# A nanobody against Virgibacillus RNA 2',3'-cyclic phosphodiesterase

A phenylalanine, offering its aromatic ring among histidines and basic side chains, marked our site on the RNA 2',3'-cyclic phosphodiesterase of Virgibacillus. Every structure and change in binding that we discuss was computed, not measured.

Target sequence: MNSVPHYFVAIPLPDERKNYFKEIQKVWKKRLPYKQWPHREDLHITLKFLGAVTDSRRKQLEEELSMLENQRAFNISTGGLGYFGKPDRPRVLWGGVEKTDQLQHVYDAVEACAEKVGFQREKRPYKPHITIAKNWIGGADTSVLKEAMESDHRQEEFTVDEVVLFRIHPGHSPKYEVAARYQLKGKGI

Starting nanobody: EVQLQASGGGLVQAGGSLRLSCAASRSLESFPEMGWYRQAPGKQRELVASISRGGITEYPDSVKGRFAISRDNAENTVYLQMNSLKPEDTAVYYCNTYIGPDDEFWGQGTQVTVSS

Computed backbone of the complex, before any changes:
């Protein structure tokens, strides 16, 4: 057991989106040489990776994150495939996430909370995504990946109504444990 | 692809010091976190030090005050300075990085043996 666990803050997916991306994984796992295909229960939209966090710092962080409960729930759309990495070594395959102003605002709020506990703000623009495969072990020919990205992919909306602090259990599947939940306010009319 | 090369292990008497090195194949600025882990025979791998891109360091109580993690961005290398070594520090030491919750890379281990 690690004596200093790793954590990240994320938006969890609803069951329909987990099932959708699980089916995408099933189709493409046979043809795309990624070593790892995350379990459906581990699919998420990362807001901030924190790394190793002691219990004392985690408790302070949880207290700061409670302010997220003042944020309103909002809709986002997910779907489509893309990748991070080099064109001949696409390290991460992801599902697309619409970056709305509301998603950006929640991201900025998480950054502010973490900064109060001593975590550096991310300086790069936020690029929300859902990782569905990682660790490319194929060669430089990525023509099958281009086929996957050009396939017809269904965009669907869901309501973001909570933010979760996840603990990471390396070597497990599923490997993310909910450490805390923060319910957003209902949408107003 | 990320490649990590750990080195600097060896045999040392209790109370002594060692410095481990972990050379990365990419700029360290691309990694939100680098860490050192250890695994003793029959035990689970455990974190002994981490350093964020912003310089936050974390240590478990078992090594706090004795171990220091640092980074040299110009050399793409992370170091673990281990002082006041004890026989219970005997383990294989591994360096790693997380780029995100789904994206981790590990170096090969280097053996540290602390004799009484």
């Amino acid at each position: 057991m690690n004596s200093v666990p790793h954590y990240f803050v994320a938006i969890p997916l609803p069951d329909e989106r987990k099932n959708y991306f699980k089916e995408i994984q099933k189709v493409w796992k046979k043809r795309l040489p990624y070593k790892q295909w995350p379990h459906r229960e581990d699919l998420h939209i990362t807001l901030k990776f924190l790394g190793a966090v002691t219990d004392s710092r985690r408790k302070q962080l949880e207290e700061e994150l409670s302010m997220l409960e003042n944020q309103r729930a909002f809709n986002i759309s997910t779907g489509g495939l893309g990748y991070f990495g080099k064109p001949d070594r696409p390290r991460v395959l992801w599902g697309g996430v619409e970056k709305t102003d509301q998603l950006q605002h929640v991201y900025d709020a998480v950054e502010a909370c973490a900064e109060k506990v001593g975590f550096q703000r991310e300086k790069r623009p936020y690029k929300p995504h859902i990782t569905i495969a990682k660790n490319w072990i194929g060669g430089a020919d990525t023509s099958v990946l281009k086929e996957a990205m050009e396939s017809d992919h269904r965009q669907e909306e869901f309501t973001v109504d909570e933010v979760v602090l996840f603990r990471i259990h390396p070597g497990h599947s599923p490997k993310y444990e909910v450490a805390a939940r923060y319910q957003l306010k209902g949408k107003g009319i | 692809e990320v490649q990590l090369q750990a080195s600097g292990g060896g045999l040392v008497q209790a109370g002594g010091s060692l410095r481990l090195s972990c050379a990365a194949s990419r700029s360290l600025e691309s990694f939100p976190e680098m860490g050192w882990y250890r695994q003793a025979p029959g035990k689970q791998r455990e974190l002994v030090a981490s350093i964020s891109r912003g310089g936050i360091t974390e240590y478990p109580d078992s090594v706090k005050g004795r171990f220091a993690i640092s980074r040299d961005n110009a050399e793409n290398t992370v170091y673990l300075q281990m002082n006041s070594l004890k026989p219970e520090d005997t383990a294989v030491y591994y360096c790693n990085t997380y780029i995100g919750p789904d994206d981790e890379f590990w170096g090969q281990g280097t053996q540290v043996t602390v004799s009484s």

Residues were numbered sequentially along each chain, without an antibody scheme. The nanobody's CDR3 lay across that phenylalanine, Phe49, while CDR1 met the target's His6 and CDR2 reached its Gln120 and Glu122. Each candidate was built from and compared with the parent, the best design up to that point.

## CDR2 and the approach to Phe49

The first candidate, G54H/G100A, ranked far worse. In the parent, the binder's Gly54 hydrogen-bonded through its backbone to target Gln120, and Gly100 grazed target Phe49. Either glycine may have supplied needed room or flexibility, but the candidate could not be placed reliably enough to tell.

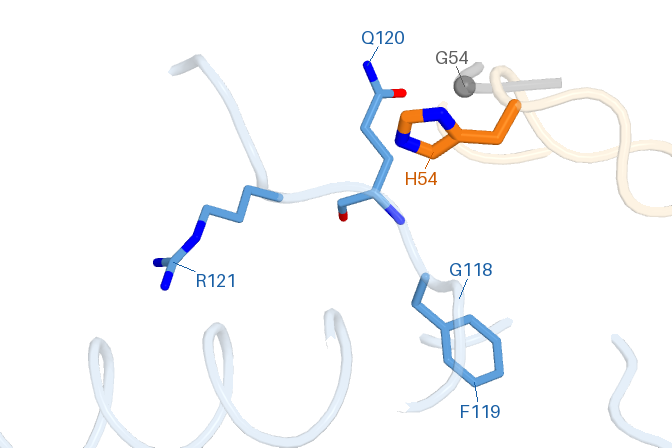
G54H near target Phe119 and Gln120, with the old side chain gray, the new one orange and target residues blue. Dashes in these pictures mark polar contacts in a single prediction; the text goes by what most predictions agree on, which may be fewer bonds.

R53N/G100E was predicted to be strongly deleterious, and its position on the target was uncertain. Neutral asparagine could not have reproduced the salt bridge from binder Arg53 to target Glu122, although a new charge beside target Phe49 was also a possible cause.

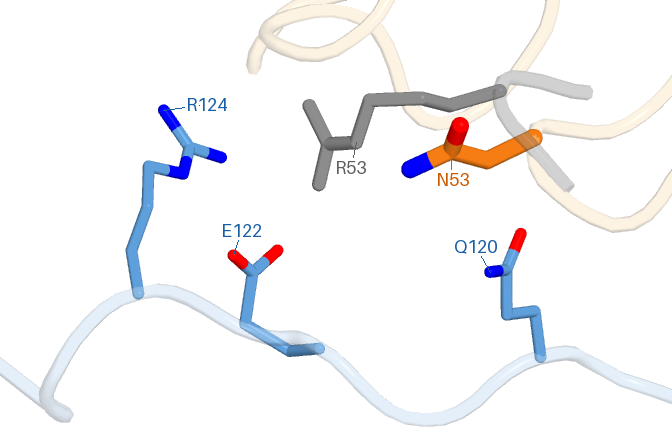
R53N with target Gln120, Glu122 and Arg124.

## CDR3 and CDR1 around Phe49

Y98W/I99Y came out ahead in the prediction and became the parent. The binder's Trp98 kept the tyrosine's packing against target His6 and Phe49, added a hydrogen bond to His6 and reached Ile168. Its neighbour Tyr99 rested against target Arg124, where isoleucine had made no lasting contact. The added aromatic surface plausibly helped, at either position or both.

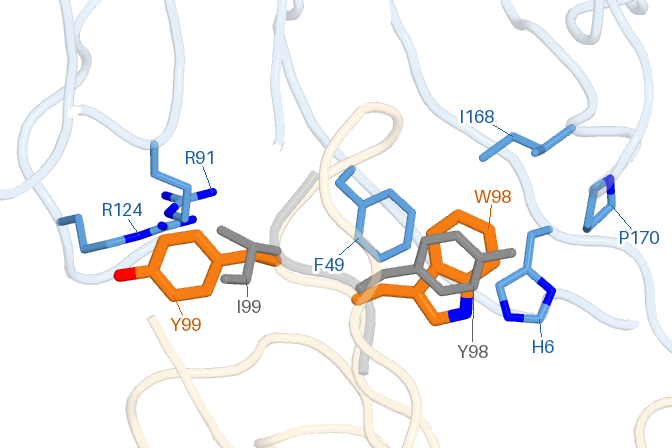
Y98W/I99Y among target His6, Phe49, Arg124 and Ile168.

D102W/E104Y ranked far worse and gave no trustworthy complex. Binder Asp102 had hydrogen-bonded to target His44 and Tyr176, whereas Glu104 had lacked a regular partner. Tryptophan may have been too bulky for the aspartate's polar surroundings.

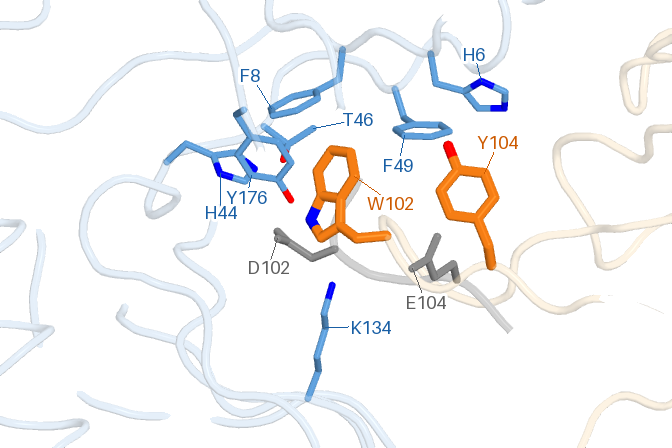
D102W/E104Y with target His44, Lys134 and Tyr176.

The prediction put E33D/F105W far behind. The binder's shorter Asp33 still hydrogen-bonded to target His6 and now touched Phe49, but missed the backbone of Ala52. Trp105 leaned on target Arg91 as phenylalanine had. A salt bridge from binder Glu29 to target Lys123 also disappeared, yet these modest changes hardly explained so large a drop.

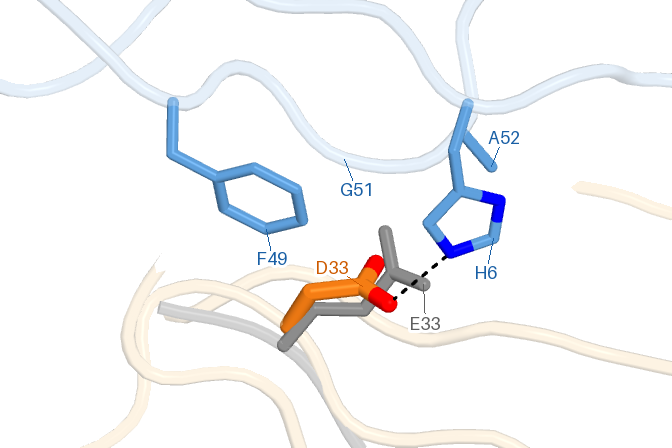
E33D beside target His6, Phe49, Gly51 and Ala52.

P101S/F105E was predicted to be very harmful. Binder Pro101 had nestled among target Phe8, Thr46, Phe49 and Tyr176, and Phe105 had lain against target Arg91. Polar replacements probably gave up useful nonpolar surface, though there was no dependable structure to inspect.

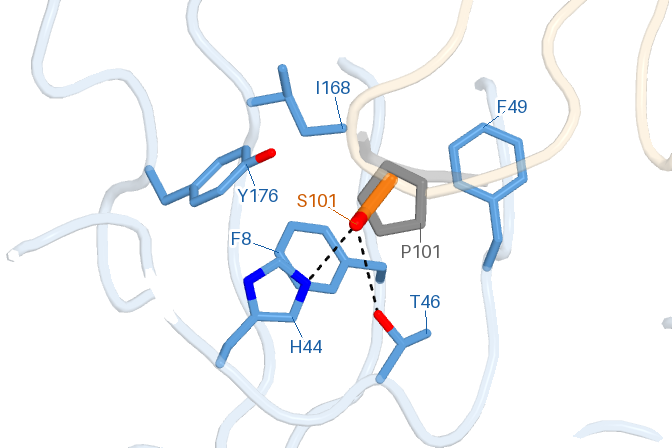
P101S among target Phe8, Thr46, Phe49 and Tyr176.

P32L/D103E ranked better, and both replacements were carried forward. Binder Leu32 took over proline's contact with target Phe49. Glu103 preserved the salt bridge to target Arg91 and, being a methylene longer, also reached Val92. Elsewhere, binder Asp102 gained a hydrogen bond to target Thr131, while binder Glu29, Tyr99 and Pro101 parted from target Lys123, Arg124 and the packing surface of Tyr176, respectively. Closer fit at the replaced positions may have outweighed those losses.

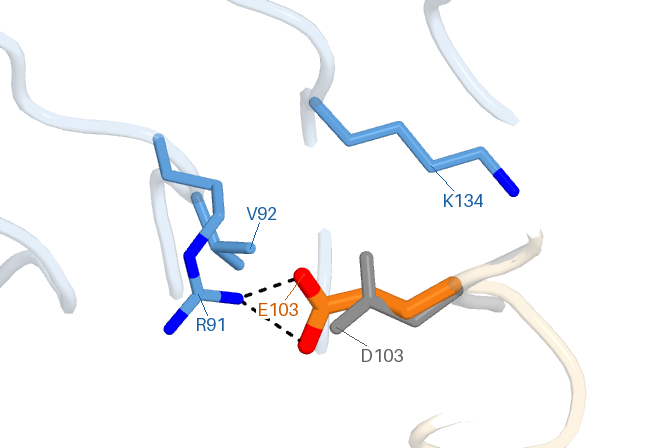
D103E with target Arg91, Val92 and Lys134.

E33T/G54H fell far behind this parent in the prediction, with no reliable binding arrangement. Threonine was probably too short to copy binder Glu33's hydrogen bonds to target His6 and Ala52. However, histidine at binder position 54 had already accompanied a large drop, so it was equally suspect.

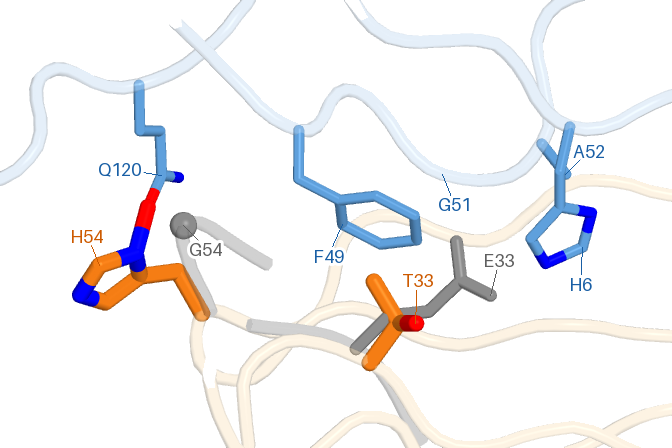
E33T/G54H with target His6, Ala52 and Gln120.

## The CDR3 tip and the flanks of the site

P101V/D102T was predicted to be neutral, so the parent stayed. Binder Val101 covered target Phe8, Thr46 and Phe49 as proline had, though without the backbone hydrogen bond to Tyr176. Thr102 retained the hydrogen bonds to target Thr131 and Lys134, suggesting that a negative charge was dispensable there.

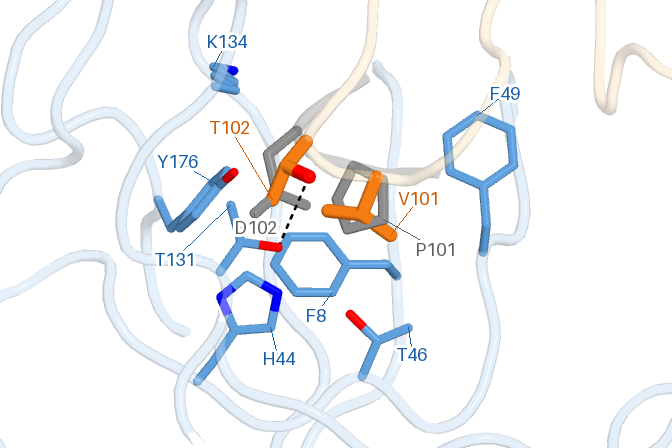
P101V/D102T among target Phe8, Phe49, Thr131 and Lys134.

With S50G/R53Y, the design ranked worse. The binder lost Ser50's glancing contact with target Ala52, and Tyr53 lay against target Gln120 where arginine had bridged to Glu122. Aromatic packing seemed a poor exchange for that charge pair, though the glycine could also have mattered.

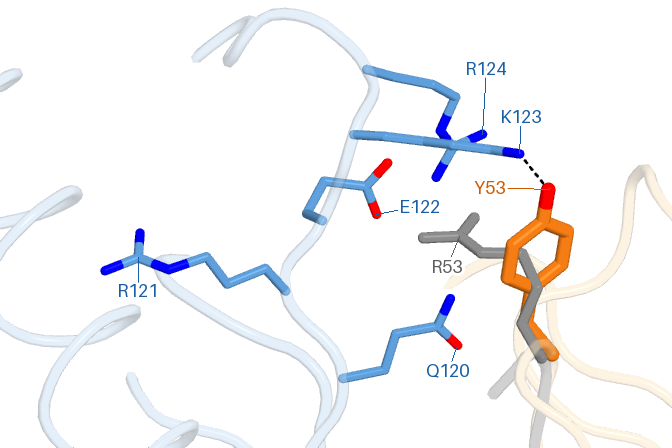
R53Y near target Gln120, Glu122 and Arg124.

G100S/D102A was harmless in the prediction, but was not kept. Binder Ser100 only brushed target Phe49, like glycine. Ala102 lost the hydrogen bond to target Thr131 but still touched it, and kept its backbone bond to Lys134. New contacts, including a salt bridge from binder Glu104 to target Lys175, may have compensated.

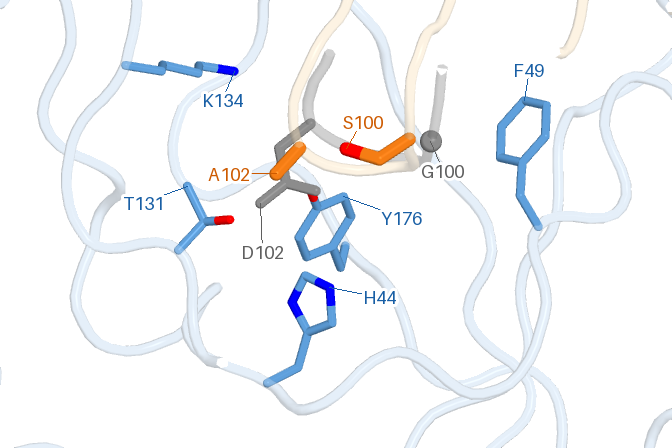
G100S/D102A with target Phe49, Thr131 and Lys134.

L32A/E103Y came out behind in the prediction. Binder Ala32 still met target Phe49, with less surface to offer. Tyr103 traded the salt bridge to target Arg91 for hydrogen bonds to His129 and Thr131, while binder Asp102 switched its hydrogen bond from target Thr131 to Tyr176. The new bonds apparently did not repay the lost charge pair, the smaller side chain at 32, or both.

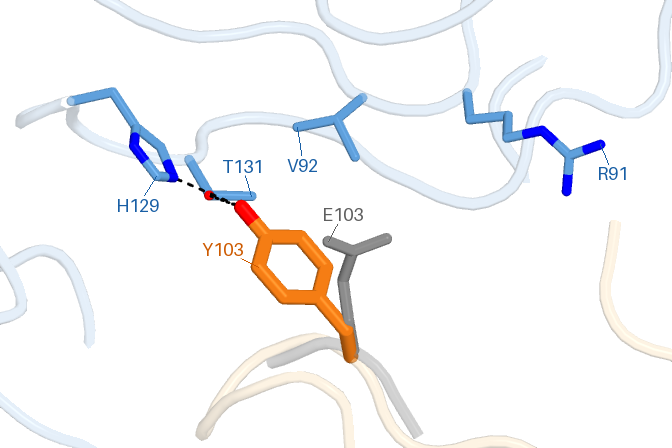
E103Y among target Arg91, Val92, His129 and Thr131.

## The aromatic patch and its rim

W98V/P101Y was predicted to be highly deleterious, and no convincing complex emerged. Valine removed the binder's broad ring from target His6, Phe49 and Ile168, and tyrosine may have overfilled the space proline had occupied beside target Phe8 and Thr46.

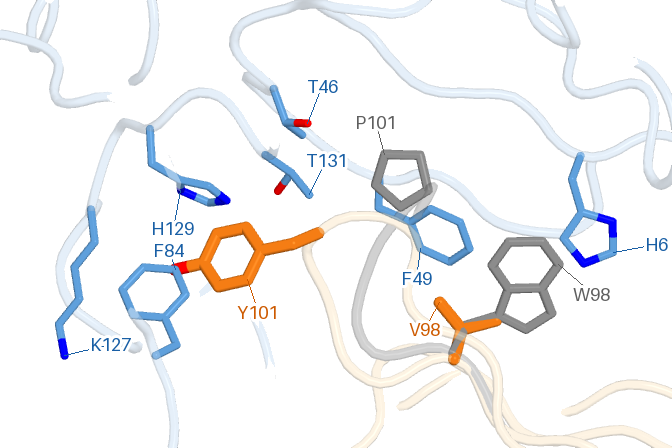
W98V/P101Y laid onto the parent's pose, with target His6, Thr46 and Phe49.

E33P/G100D ranked far worse, its placement again unresolved. Proline lacked the carboxylate that binder Glu33 had offered to target His6 and Ala52, and might have distorted CDR1. Aspartate, meanwhile, would have brought a charge close to target Phe49.

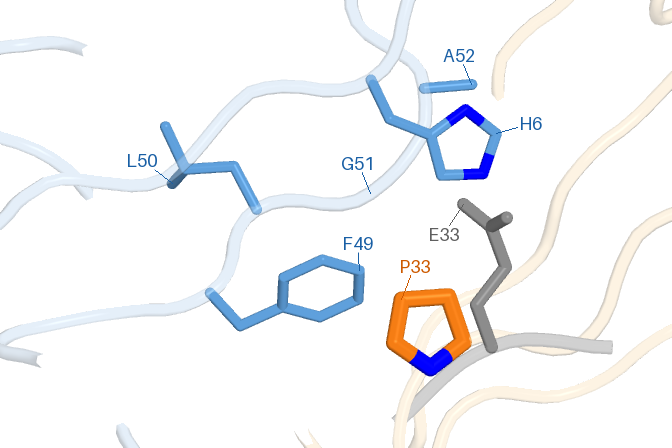
E33P beside target His6, Phe49 and Ala52.

P101I/D102N came out far behind in the prediction. Binder Ile101 still touched target Phe8, Thr46 and Phe49 but lost the backbone bond to Tyr176, and Asn102 hydrogen-bonded to target Tyr176 instead of Thr131. Valine and alanine had been tolerated with similar losses, so the contacts did not account for the drop.

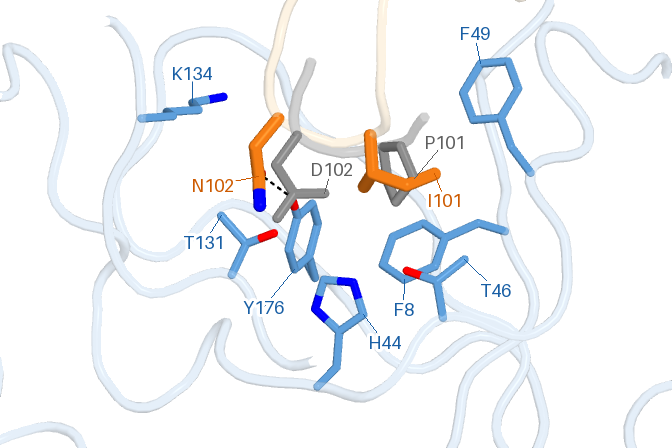
P101I/D102N among target Phe8, Phe49, Thr131 and Tyr176.

E33S/I56Q was predicted to be beneficial and was kept. Binder Ser33 gave up glutamate's hydrogen bonds to target His6 and Ala52 and settled against Phe49, so those bonds were evidently not essential. Gln56 hydrogen-bonded to target Arg57, which isoleucine had only skimmed, and an amide plausibly suited that polar spot. Among other gains, binder Trp98 reached target Pro170 and Asp102 bonded to target Tyr176. Neither replacement could be credited alone.

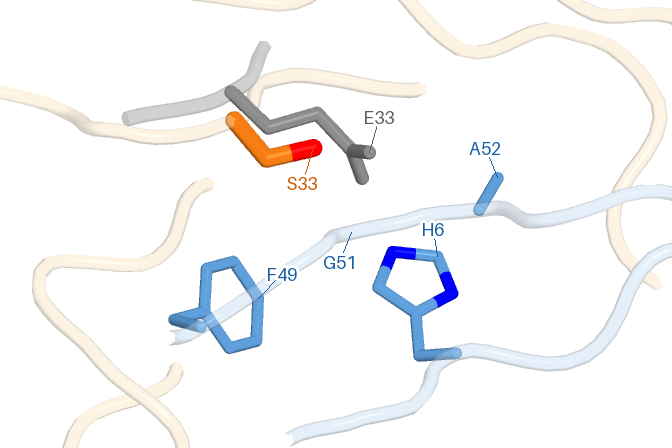
E33S beside target His6, Phe49, Gly51 and Ala52.

## The whole interface

That candidate was the best overall. Carrying P32L/E33S/I56Q/Y98W/I99Y/D103E, it ranked far better than the start, and its interface was predicted with confidence.

Final nanobody: EVQLQASGGGLVQAGGSLRLSCAASRSLESFLSMGWYRQAPGKQRELVASISRGGQTEYPDSVKGRFAISRDNAENTVYLQMNSLKPEDTAVYYCNTWYGPDEEFWGQGTQVTVSS

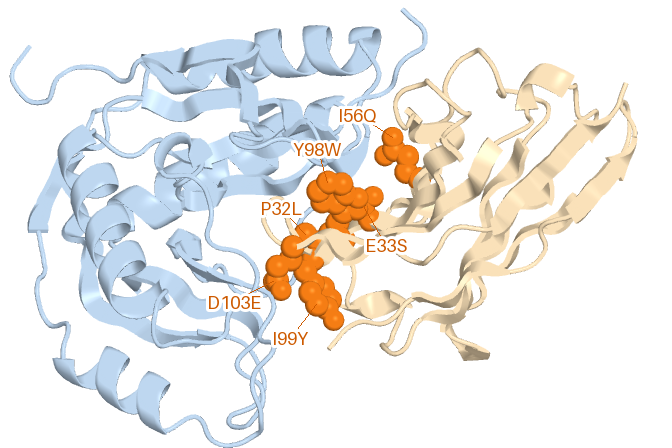
The final complex, with the target pale blue, the binder pale orange and side chains that differ from the start as orange spheres.

So what did this target want? Because replacements came in pairs, each preference remained an inference. The predictions favored nonpolar cover around target Phe49: leucine at binder position 32, tryptophan at 98 and a compact proline or valine at 101, with a small serine at 33 and tyrosine at 99 alongside. Around that core they favored polar complements, pairing binder Arg53 with target Glu122, Glu103 with target Arg91, and Gln56 with target Arg57. Binder position 102 accepted aspartate, threonine or alanine, each with its backbone bonded to target Lys134.

The predictions disfavored candidates that removed the charges at binder positions 53 or 103, shrank Trp98, or put histidine at 54 or an acid at 100. The same held for large aromatics at 101 or 102 and for replacing Phe105. Even modest changes deserved caution, since candidates with aspartate or threonine at 33, or isoleucine at 101 beside asparagine at 102, ranked far worse.